# Reading an antibody interface on an elongation factor domain

An isoleucine on one of the target's strands offered an antibody two kinds of grip: a greasy side chain to pack against and a backbone available for hydrogen bonding. Beside that strand lay a helix with a mix of hydrophobic and polar residues. The target was an elongation factor EFG domain-containing protein, possibly just one domain of it, and the binder was an antibody Fv.

Target sequence: MVSACVSRCMLKALKLAGGQLLEPLMSLEITLGEEHLSPVLADLAQRRGAIHDVQTRHDNKVVLASVPLAEMMGYSTVLRTLTSGNGTFSLQLSSYEAMSSQDQNTLLRKMGGLA

Starting Fv: VH: QVQLQQSGPGLVKPSGTLSLTCAVSGASVSSSAFWSWVRQSPGRGLEWIGGILSDIGADYSPSLKSRVTMSVDQPKNQFSLHLTSVTAADTAVYYCARFTGYLDYWGQGTLVTVSS VL: DIQLTQSPSSLSVSVGDRVTITCRASQAIMNYLAWYQQKPGKAPKLLLYAASNLQSGVPSRFSGSGSGTDFTLTISSLQPEDFATYYCQHTLFPLFFGGGTKVEIK

Backbone model:
């Protein structure tokens, strides 16, 4: 099932450094129409996203952000809904970042609940 | 602990400009959040006015968009609301709040009365 | 614009009662809904986010359910401190609040 596979992929993606969990931080680029910009930015804020820039290309907006991989589960469906099918995105691994105790506990509970 | 502290005059003359400032502690106004304003009046309940995402952009309620602007003062770690051409209908309690997918921290509220 | 209709507009209830408040969106909003509690003279306080997630520090007697268009806030056994006005809010910009539900003592 997709959920179980996602949990195992997340476990493999996590790193330990001196007893600290590190999670992958993804570089995210989203292309969308201006009328969808605010909903997409607001959703990214909820996903612990850091928005770095919003650029204009012709009639489209391009959002450049960093988002933890854990927050990108199911994102293609969410973006399609928020943009009425007109938004596209790409992801690249950027770095590994230390997790707060709260975020570590939340992630571990999610992974435990899926197992 | 994030705290939001509001300041600004509580009385504004008709046709004037309502101006409020929200000082933020425990977080940076440069963080990726919409620093927002909400107002509340007895006849209309809670109404979102808009929010500003650092120097990237702002979004405003459609009904107020023509009269509202927001700004961020990064050195002072503050954000501000300006509502022009006010009338008695703009009399309300004004709140600042942080939006991170929901409005998680709120200021104390400022009653602004529009009266001559 | 996505409208939210809360019902009822007010409730007259007793301590210990089970309270259910509903919120209906004019179009599907997935689980992008929050619930707030407001007491007189105070700012609203976040209770639930993403329809069903309890904010830190909120008692477990509060719960939320729903997705799409129909959402509920439930207080399983009302306590004296729960007399307040409750608002739903969808979290898709531009943001809109429901009209509120005043929960008052019978």
């Amino acid at each position: 099932m997709v959920s179980a596979c996602v949990s195992r992929c997340m476990l493999k993606a996590l790193k330990l450094a001196g007893g600290q969990l590190l999670e992958p931080l993804m570089s995210l680029e989203i292309t969308l129409g201006e009328e969808h910009l605010s909903p997409v930015l607001a959703d990214l804020a909820q996903r612990r996203g850091a928005i770095h820039d919003v650029q204009t290309r012709h009639d489209n907006k391009v959002v450049l952000a960093s988002v933890p991989l854990a927050e990108m589960m199911g994102y293609s469906t969410v973006l399609r809904t928020l943009t009425s099918g007109n938004g596209t995105f790409s992801l690249q691994l950027s770095s590994y970042e230390a997790m707060s105790s709260q975020d570590q506990n939340t992630l571990l509970r999610k992974m435990g609940g899926l197992a | 602990q994030v705290q939001l502290q509001q300041s600004g005059p509580g009385l504004v003359k008709p046709s004037g400009t309502l101006s409020l400032t929200c000082a933020v502690s425990g977080a940076s106004v440069s963080s990726s959040a919409f620093w927002s304003w909400v107002r509340q009046s007895p006849g209309r309940g809670l109404e979102w006015i808009g929010g500003i995402l650092s120097d990237i952009g702002a979004d405003y309620s459609p009904s107020l968009k023509s009269r509202v602007t927001m700004s961020v003062d990064q050195p002072k770690n503050q954000f501000s609301l300006h509502l022009t051409s006010v009338t008695a209908a703009d009399t309300a309690v004004y709140y600042c709040a942080r939006f991170t997918g929901y409005l998680d921290y709120w200021g104390q509220g400022t009653l602004v009365t529009v009266s001559s | 614009d996505i409208q939210l209709t809360q019902s009822p507009s007010s409730l007259s209830v007793s301590v210990g009662d089970r309270v259910t408040i509903t919120c209906r969106a004019s179009q599907a909003i997935m689980n992008y809904l929050a619930w707030y509690q407001q007491k007189p003279g105070k700012a609203p306080k976040l209770l639930l986010y993403a329809a069903s997630n309890l904010q830190s520090g909120v008692p477990s007697r509060f719960s939320g359910s729903g997705s799409g268009t129909d959402f509920t806030l439930t207080i399983s056994s009302l306590q004296p401190e729960d007399f307040a006005t409750y608002y739903c809010q969808h979290t898709l910009f531009p943001l809109f609040f429901g009209g509120g539900t005043k929960v008052e003592i019978k």

All structures here were modelled, and every effect on binding came from a calculation, not a measurement. Numbering runs sequentially along each chain, without a standard antibody scheme.

In the starting model, heavy-chain S32, L53 and I56 gathered around that isoleucine, target I51. Along the helix, heavy-chain D59, F34 and F99 met target S38, L41 and A42, respectively. Light-chain F93 and Y32 also reached the helix, while light-chain M30 rested on target T81. Each variant was compared with the parent sequence, meaning the best design up to that point.

## 1. Light-chain F93L

Light-chain F93L improved predicted binding and entered the parent sequence. In CDR-L3, the leucine packed against target S38 and A42, just as the phenylalanine had. Nearby, light-chain L92 gained contact with target P39, while light-chain Y32 lost its hydrogen bond to target R47. A smaller hydrophobic side chain may have let the loop settle more comfortably against the helix.

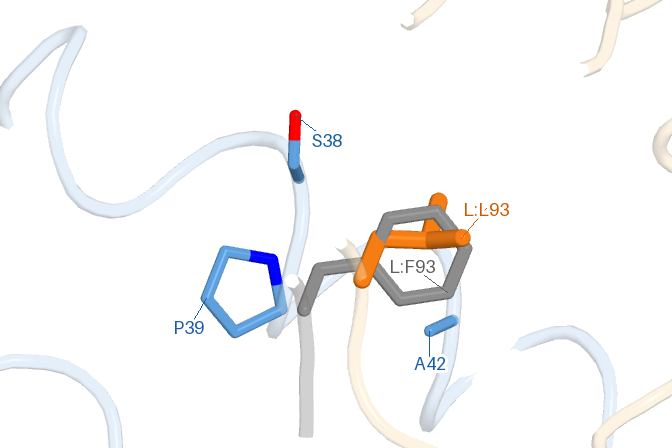
Light-chain F93L beside target S38, P39 and A42, with the old side chain in gray, the new one in orange and target residues in blue. Each close-up shows one of several predicted models, with close polar atoms joined by dashes; only those that persist from model to model count as bonds in the text.

## 2. Heavy-chain L53P

Computed binding went down sharply with heavy-chain L53P. The CDR-H2 leucine had packed against target I51, and the proline variant could not be placed on the target with confidence. Proline has less reach and restricts the backbone, so it may have both removed a hydrophobic contact and distorted the loop.

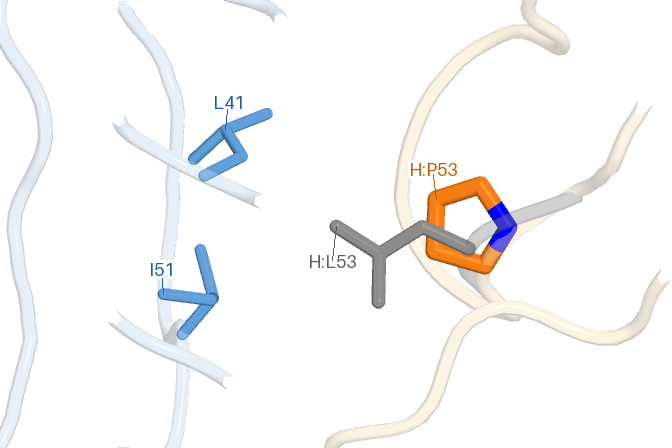
Heavy-chain L53P, laid onto the parent's pose, with target L41 and I51.

## 3. Light-chain Y49W

The light-chain Y49W variant ranked better and became the parent sequence. This framework tyrosine had only grazed target Q46, whereas tryptophan packed against it. The backbone of heavy-chain G101 also gained a hydrogen bond to Q46. The broader ring plausibly supported the glutamine in a position where both chains could engage it.

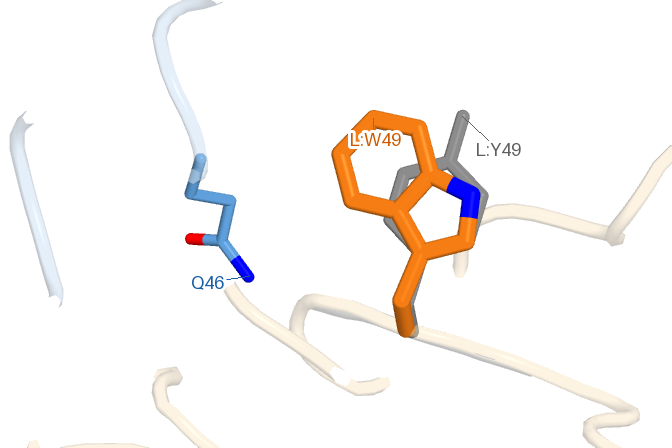
Light-chain Y49W next to target Q46.

## 4. Heavy-chain S32G

Heavy-chain S32G was computed to be strongly unfavorable. In CDR-H1, the serine had rested against target A50 and hydrogen-bonded to the backbone of I51. With glycine, no reliable binding pose emerged. Losing the small polar side chain and loosening the loop could each have undermined the hold on the strand.

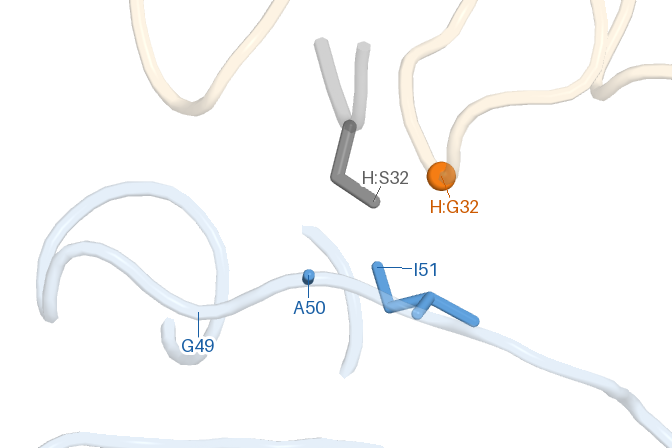
Heavy-chain S32G with target G49, A50 and I51.

## 5. Light-chain L92A

Light-chain L92A scored far below the parent sequence. This CDR-L3 leucine had lain against target P39 and D43, about a helical turn apart. The alanine variant's placement was uncertain, but a methyl group was probably too short to cover the same surface.

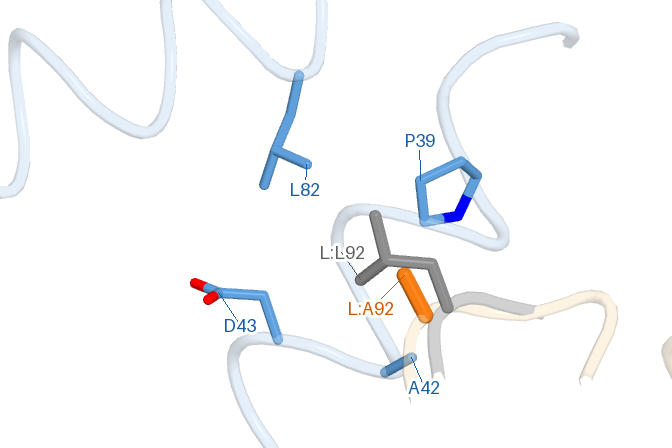
Light-chain L92A near target P39, A42, D43 and L82.

## 6. Light-chain L92W

With light-chain L92W, predicted binding was greatly reduced, and the model found no convincing arrangement of the complex. Tryptophan offered plenty of hydrophobic surface, but its rigid rings may not have fitted where leucine met target P39 and D43. Together with the alanine result, this suggested a narrow size preference.

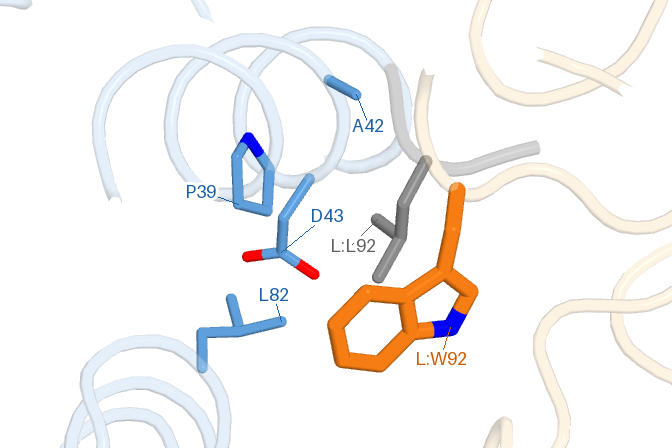
Light-chain L92W near target P39, A42, D43 and L82.

## 7. Light-chain T91Q

The light-chain T91Q variant ranked much worse. The CDR-L3 threonine had made only glancing contact with target A42 and Q46, so lost contacts hardly explained the result. The longer glutamine may have crowded the interface or disturbed its own loop, though the pose was too uncertain to tell.

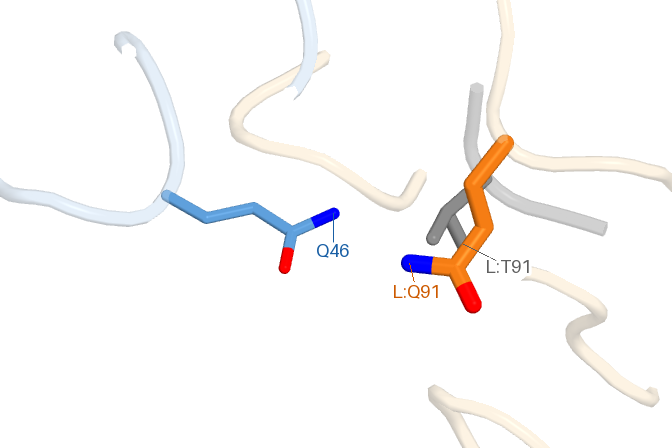
Light-chain T91Q beside target Q46.

## 8. Heavy-chain G101Y

Heavy-chain G101Y sent computed binding far down and left the complex without a dependable pose. The CDR-H3 glycine had hydrogen-bonded to target Q46 through its backbone. Tyrosine has the same backbone groups, but that close approach may have depended on glycine's flexibility and lack of a side chain.

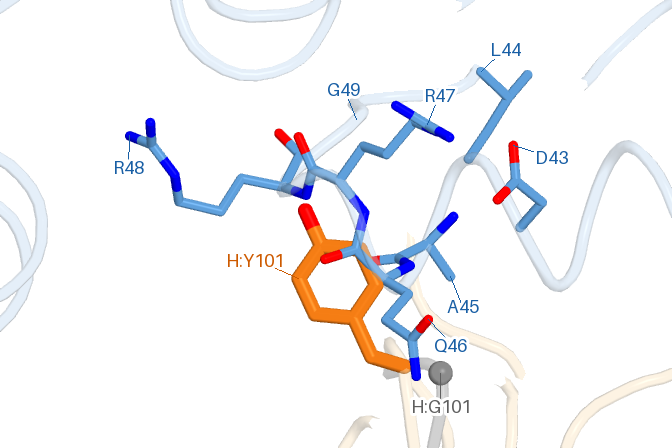
Heavy-chain G101Y, overlaid on the parent's pose, along target residues D43 through G49.

## 9. Light-chain L92H

Light-chain L92H was computed to be highly unfavorable, with no trustworthy pose. Histidine is closer to leucine in size than alanine or tryptophan, but it is flat and polar. Any prospect of pairing with target D43 apparently did not make up for leucine's packing on P39 and D43. Shape and hydrophobicity thus seemed to matter alongside size.

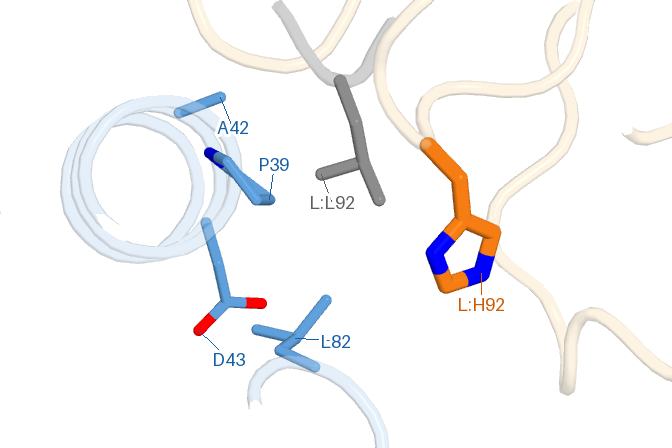
Light-chain L92H near target P39, A42, D43 and L82.

## 10. Heavy-chain L53Y

Heavy-chain L53Y scored well below the parent sequence, and its position on the target was unresolved. Tyrosine lacks proline's backbone restriction, but its long aromatic side chain may have been a poor match for target I51. Both results at this position were consistent with a snug fit between leucine and isoleucine.

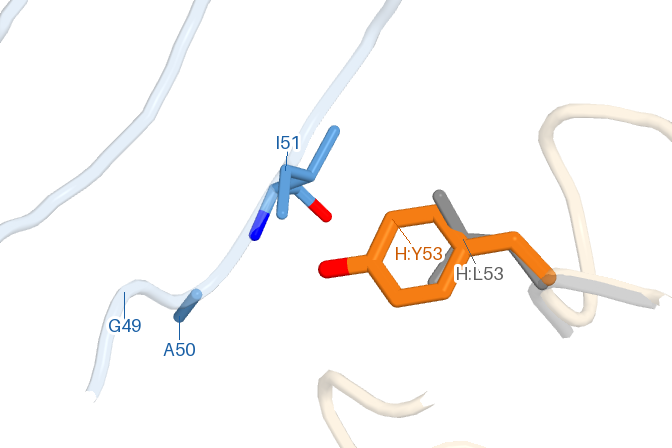
Heavy-chain L53Y, placed in the parent's pose, with target G49, A50 and I51.

## 11. Heavy-chain T100D

Predicted binding fell steeply with heavy-chain T100D. The CDR-H3 threonine had only brushed target A45 and Q46, and the aspartate variant gave no reliable complex to inspect. One possibility was the cost of partly burying a negative charge without a partner; another was a change in loop shape.

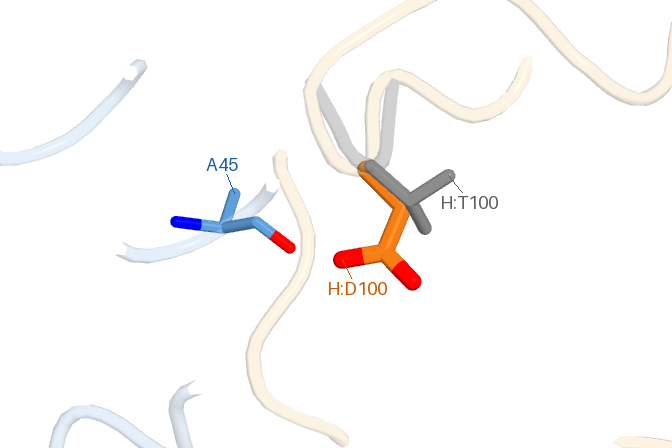
Heavy-chain T100D, superimposed on the parent's pose, beside target A45.

## 12. Light-chain L93G

Light-chain L93G ranked far worse, with no well-defined binding mode. The mutation removed the side chain that covered target S38 and A42. Although going from phenylalanine to leucine had helped, glycine probably left a gap against the helix and made CDR-L3 more flexible.

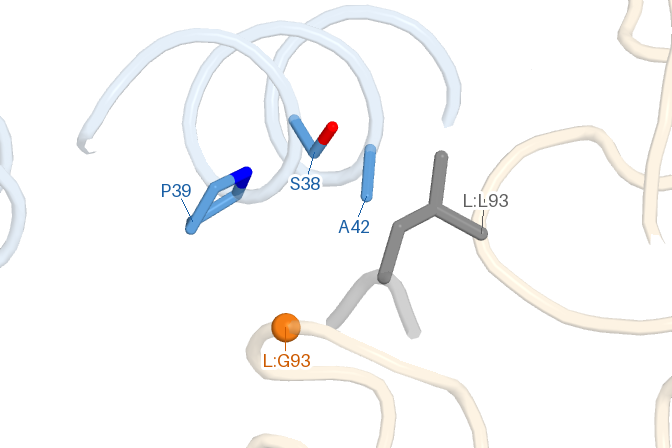
Light-chain L93G, set into the parent's pose, with target S38, P39 and A42.

## 13. Heavy-chain I56S

For heavy-chain I56S, computed binding dropped substantially. The CDR-H2 isoleucine had packed against target I51 and V54, both hydrophobic strand residues. The serine variant could not be positioned reliably, and its short, polar side chain was presumably a poor cover for that patch.

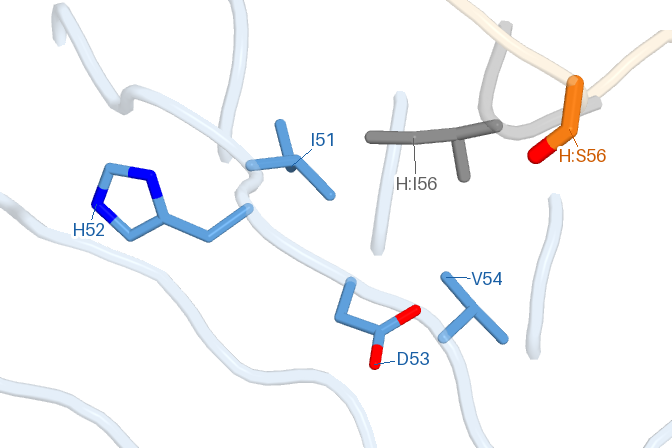
Heavy-chain I56S, mapped onto the parent's pose, with target I51, H52, D53 and V54.

## 14. Light-chain L93S

Light-chain L93S greatly reduced predicted binding, again without a credible pose. Serine could in principle hydrogen-bond to target S38, but it lacked the bulk that leucine laid over S38 and A42. Its resemblance in outcome to glycine pointed to missing hydrophobic packing more than to flexibility alone.

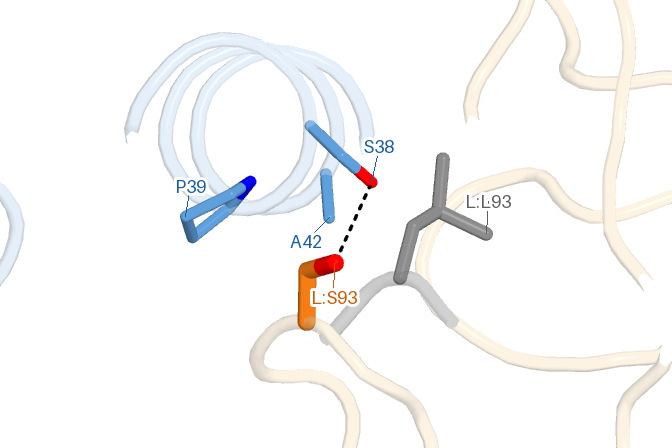
Light-chain L93S beside target S38, P39 and A42.

## 15. Heavy-chain G57Y

Heavy-chain G57Y scored above the parent sequence and was kept. The CDR-H2 glycine had made no consistent contact with the target. Tyrosine packed against target L37 and L41 and hydrogen-bonded to S38, a good chemical match for a patch that combined leucines with a hydroxyl group. Unlike heavy-chain G101, this glycine apparently had usable space beside it.

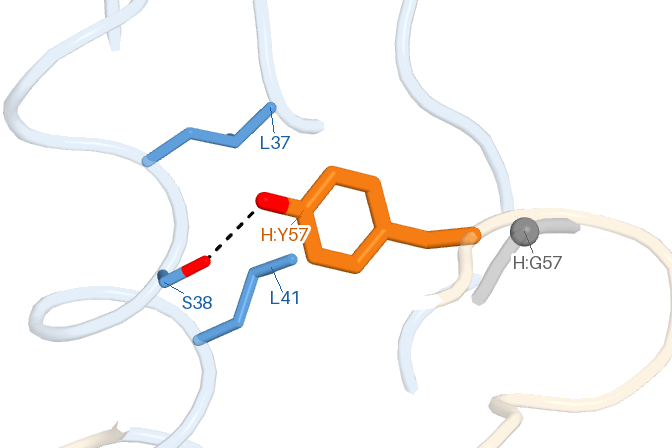
Heavy-chain G57Y with target L37, S38 and L41.

## The resulting design

The best design combined light-chain F93L/Y49W with heavy-chain G57Y. It ranked far better than the starting Fv, and its interface was predicted with confidence.

Final Fv: VH: QVQLQQSGPGLVKPSGTLSLTCAVSGASVSSSAFWSWVRQSPGRGLEWIGGILSDIYADYSPSLKSRVTMSVDQPKNQFSLHLTSVTAADTAVYYCARFTGYLDYWGQGTLVTVSS VL: DIQLTQSPSSLSVSVGDRVTITCRASQAIMNYLAWYQQKPGKAPKLLLWAASNLQSGVPSRFSGSGSGTDFTLTISSLQPEDFATYYCQHTLLPLFFGGGTKVEIK

In this model, heavy-chain I56 lay against target H52, D53 and V54, while heavy-chain L53 still covered I51. Heavy-chain Y102 packed against target Q46, and light-chain S56 reached target Q102.

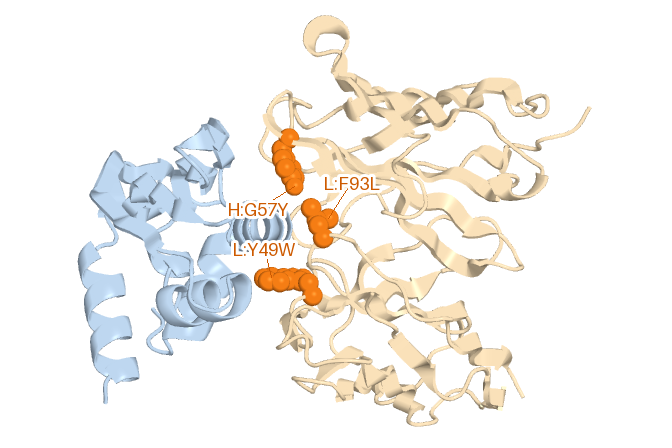
The final complex, with the target in pale blue, the binder in pale orange and side chains that differ from the start as orange spheres.

## What this target wants from a binder

Along the target helix, the predictions favored well-fitted hydrophobic side chains: leucine at light-chain 92 against P39 and D43, and leucine at light-chain 93 against S38 and A42. Larger aromatics helped where there seemed to be room, with heavy-chain Y57 at target L37, S38 and L41 and light-chain W49 at target Q46. Heavy-chain F34, D59 and F99 and light-chain M30 and Y32 also contacted the target, but their preferences went untested.

At the strand around target I51, the models favored a small hydrogen-bonding residue at heavy-chain 32 and branched aliphatic residues at heavy-chain 53 and 56. Near target Q46, they favored keeping heavy-chain G101, along with the threonines at heavy-chain 100 and light-chain 91.

The predictions argued against trading the aliphatic contacts for tiny or polar residues, putting rings at heavy-chain 53 or 101 or light-chain 92, and adding negative charge at heavy-chain 100 or a longer side chain at light-chain 91. Those variants all lacked dependable poses, so the mutations to avoid were clearer than the reasons for avoiding them.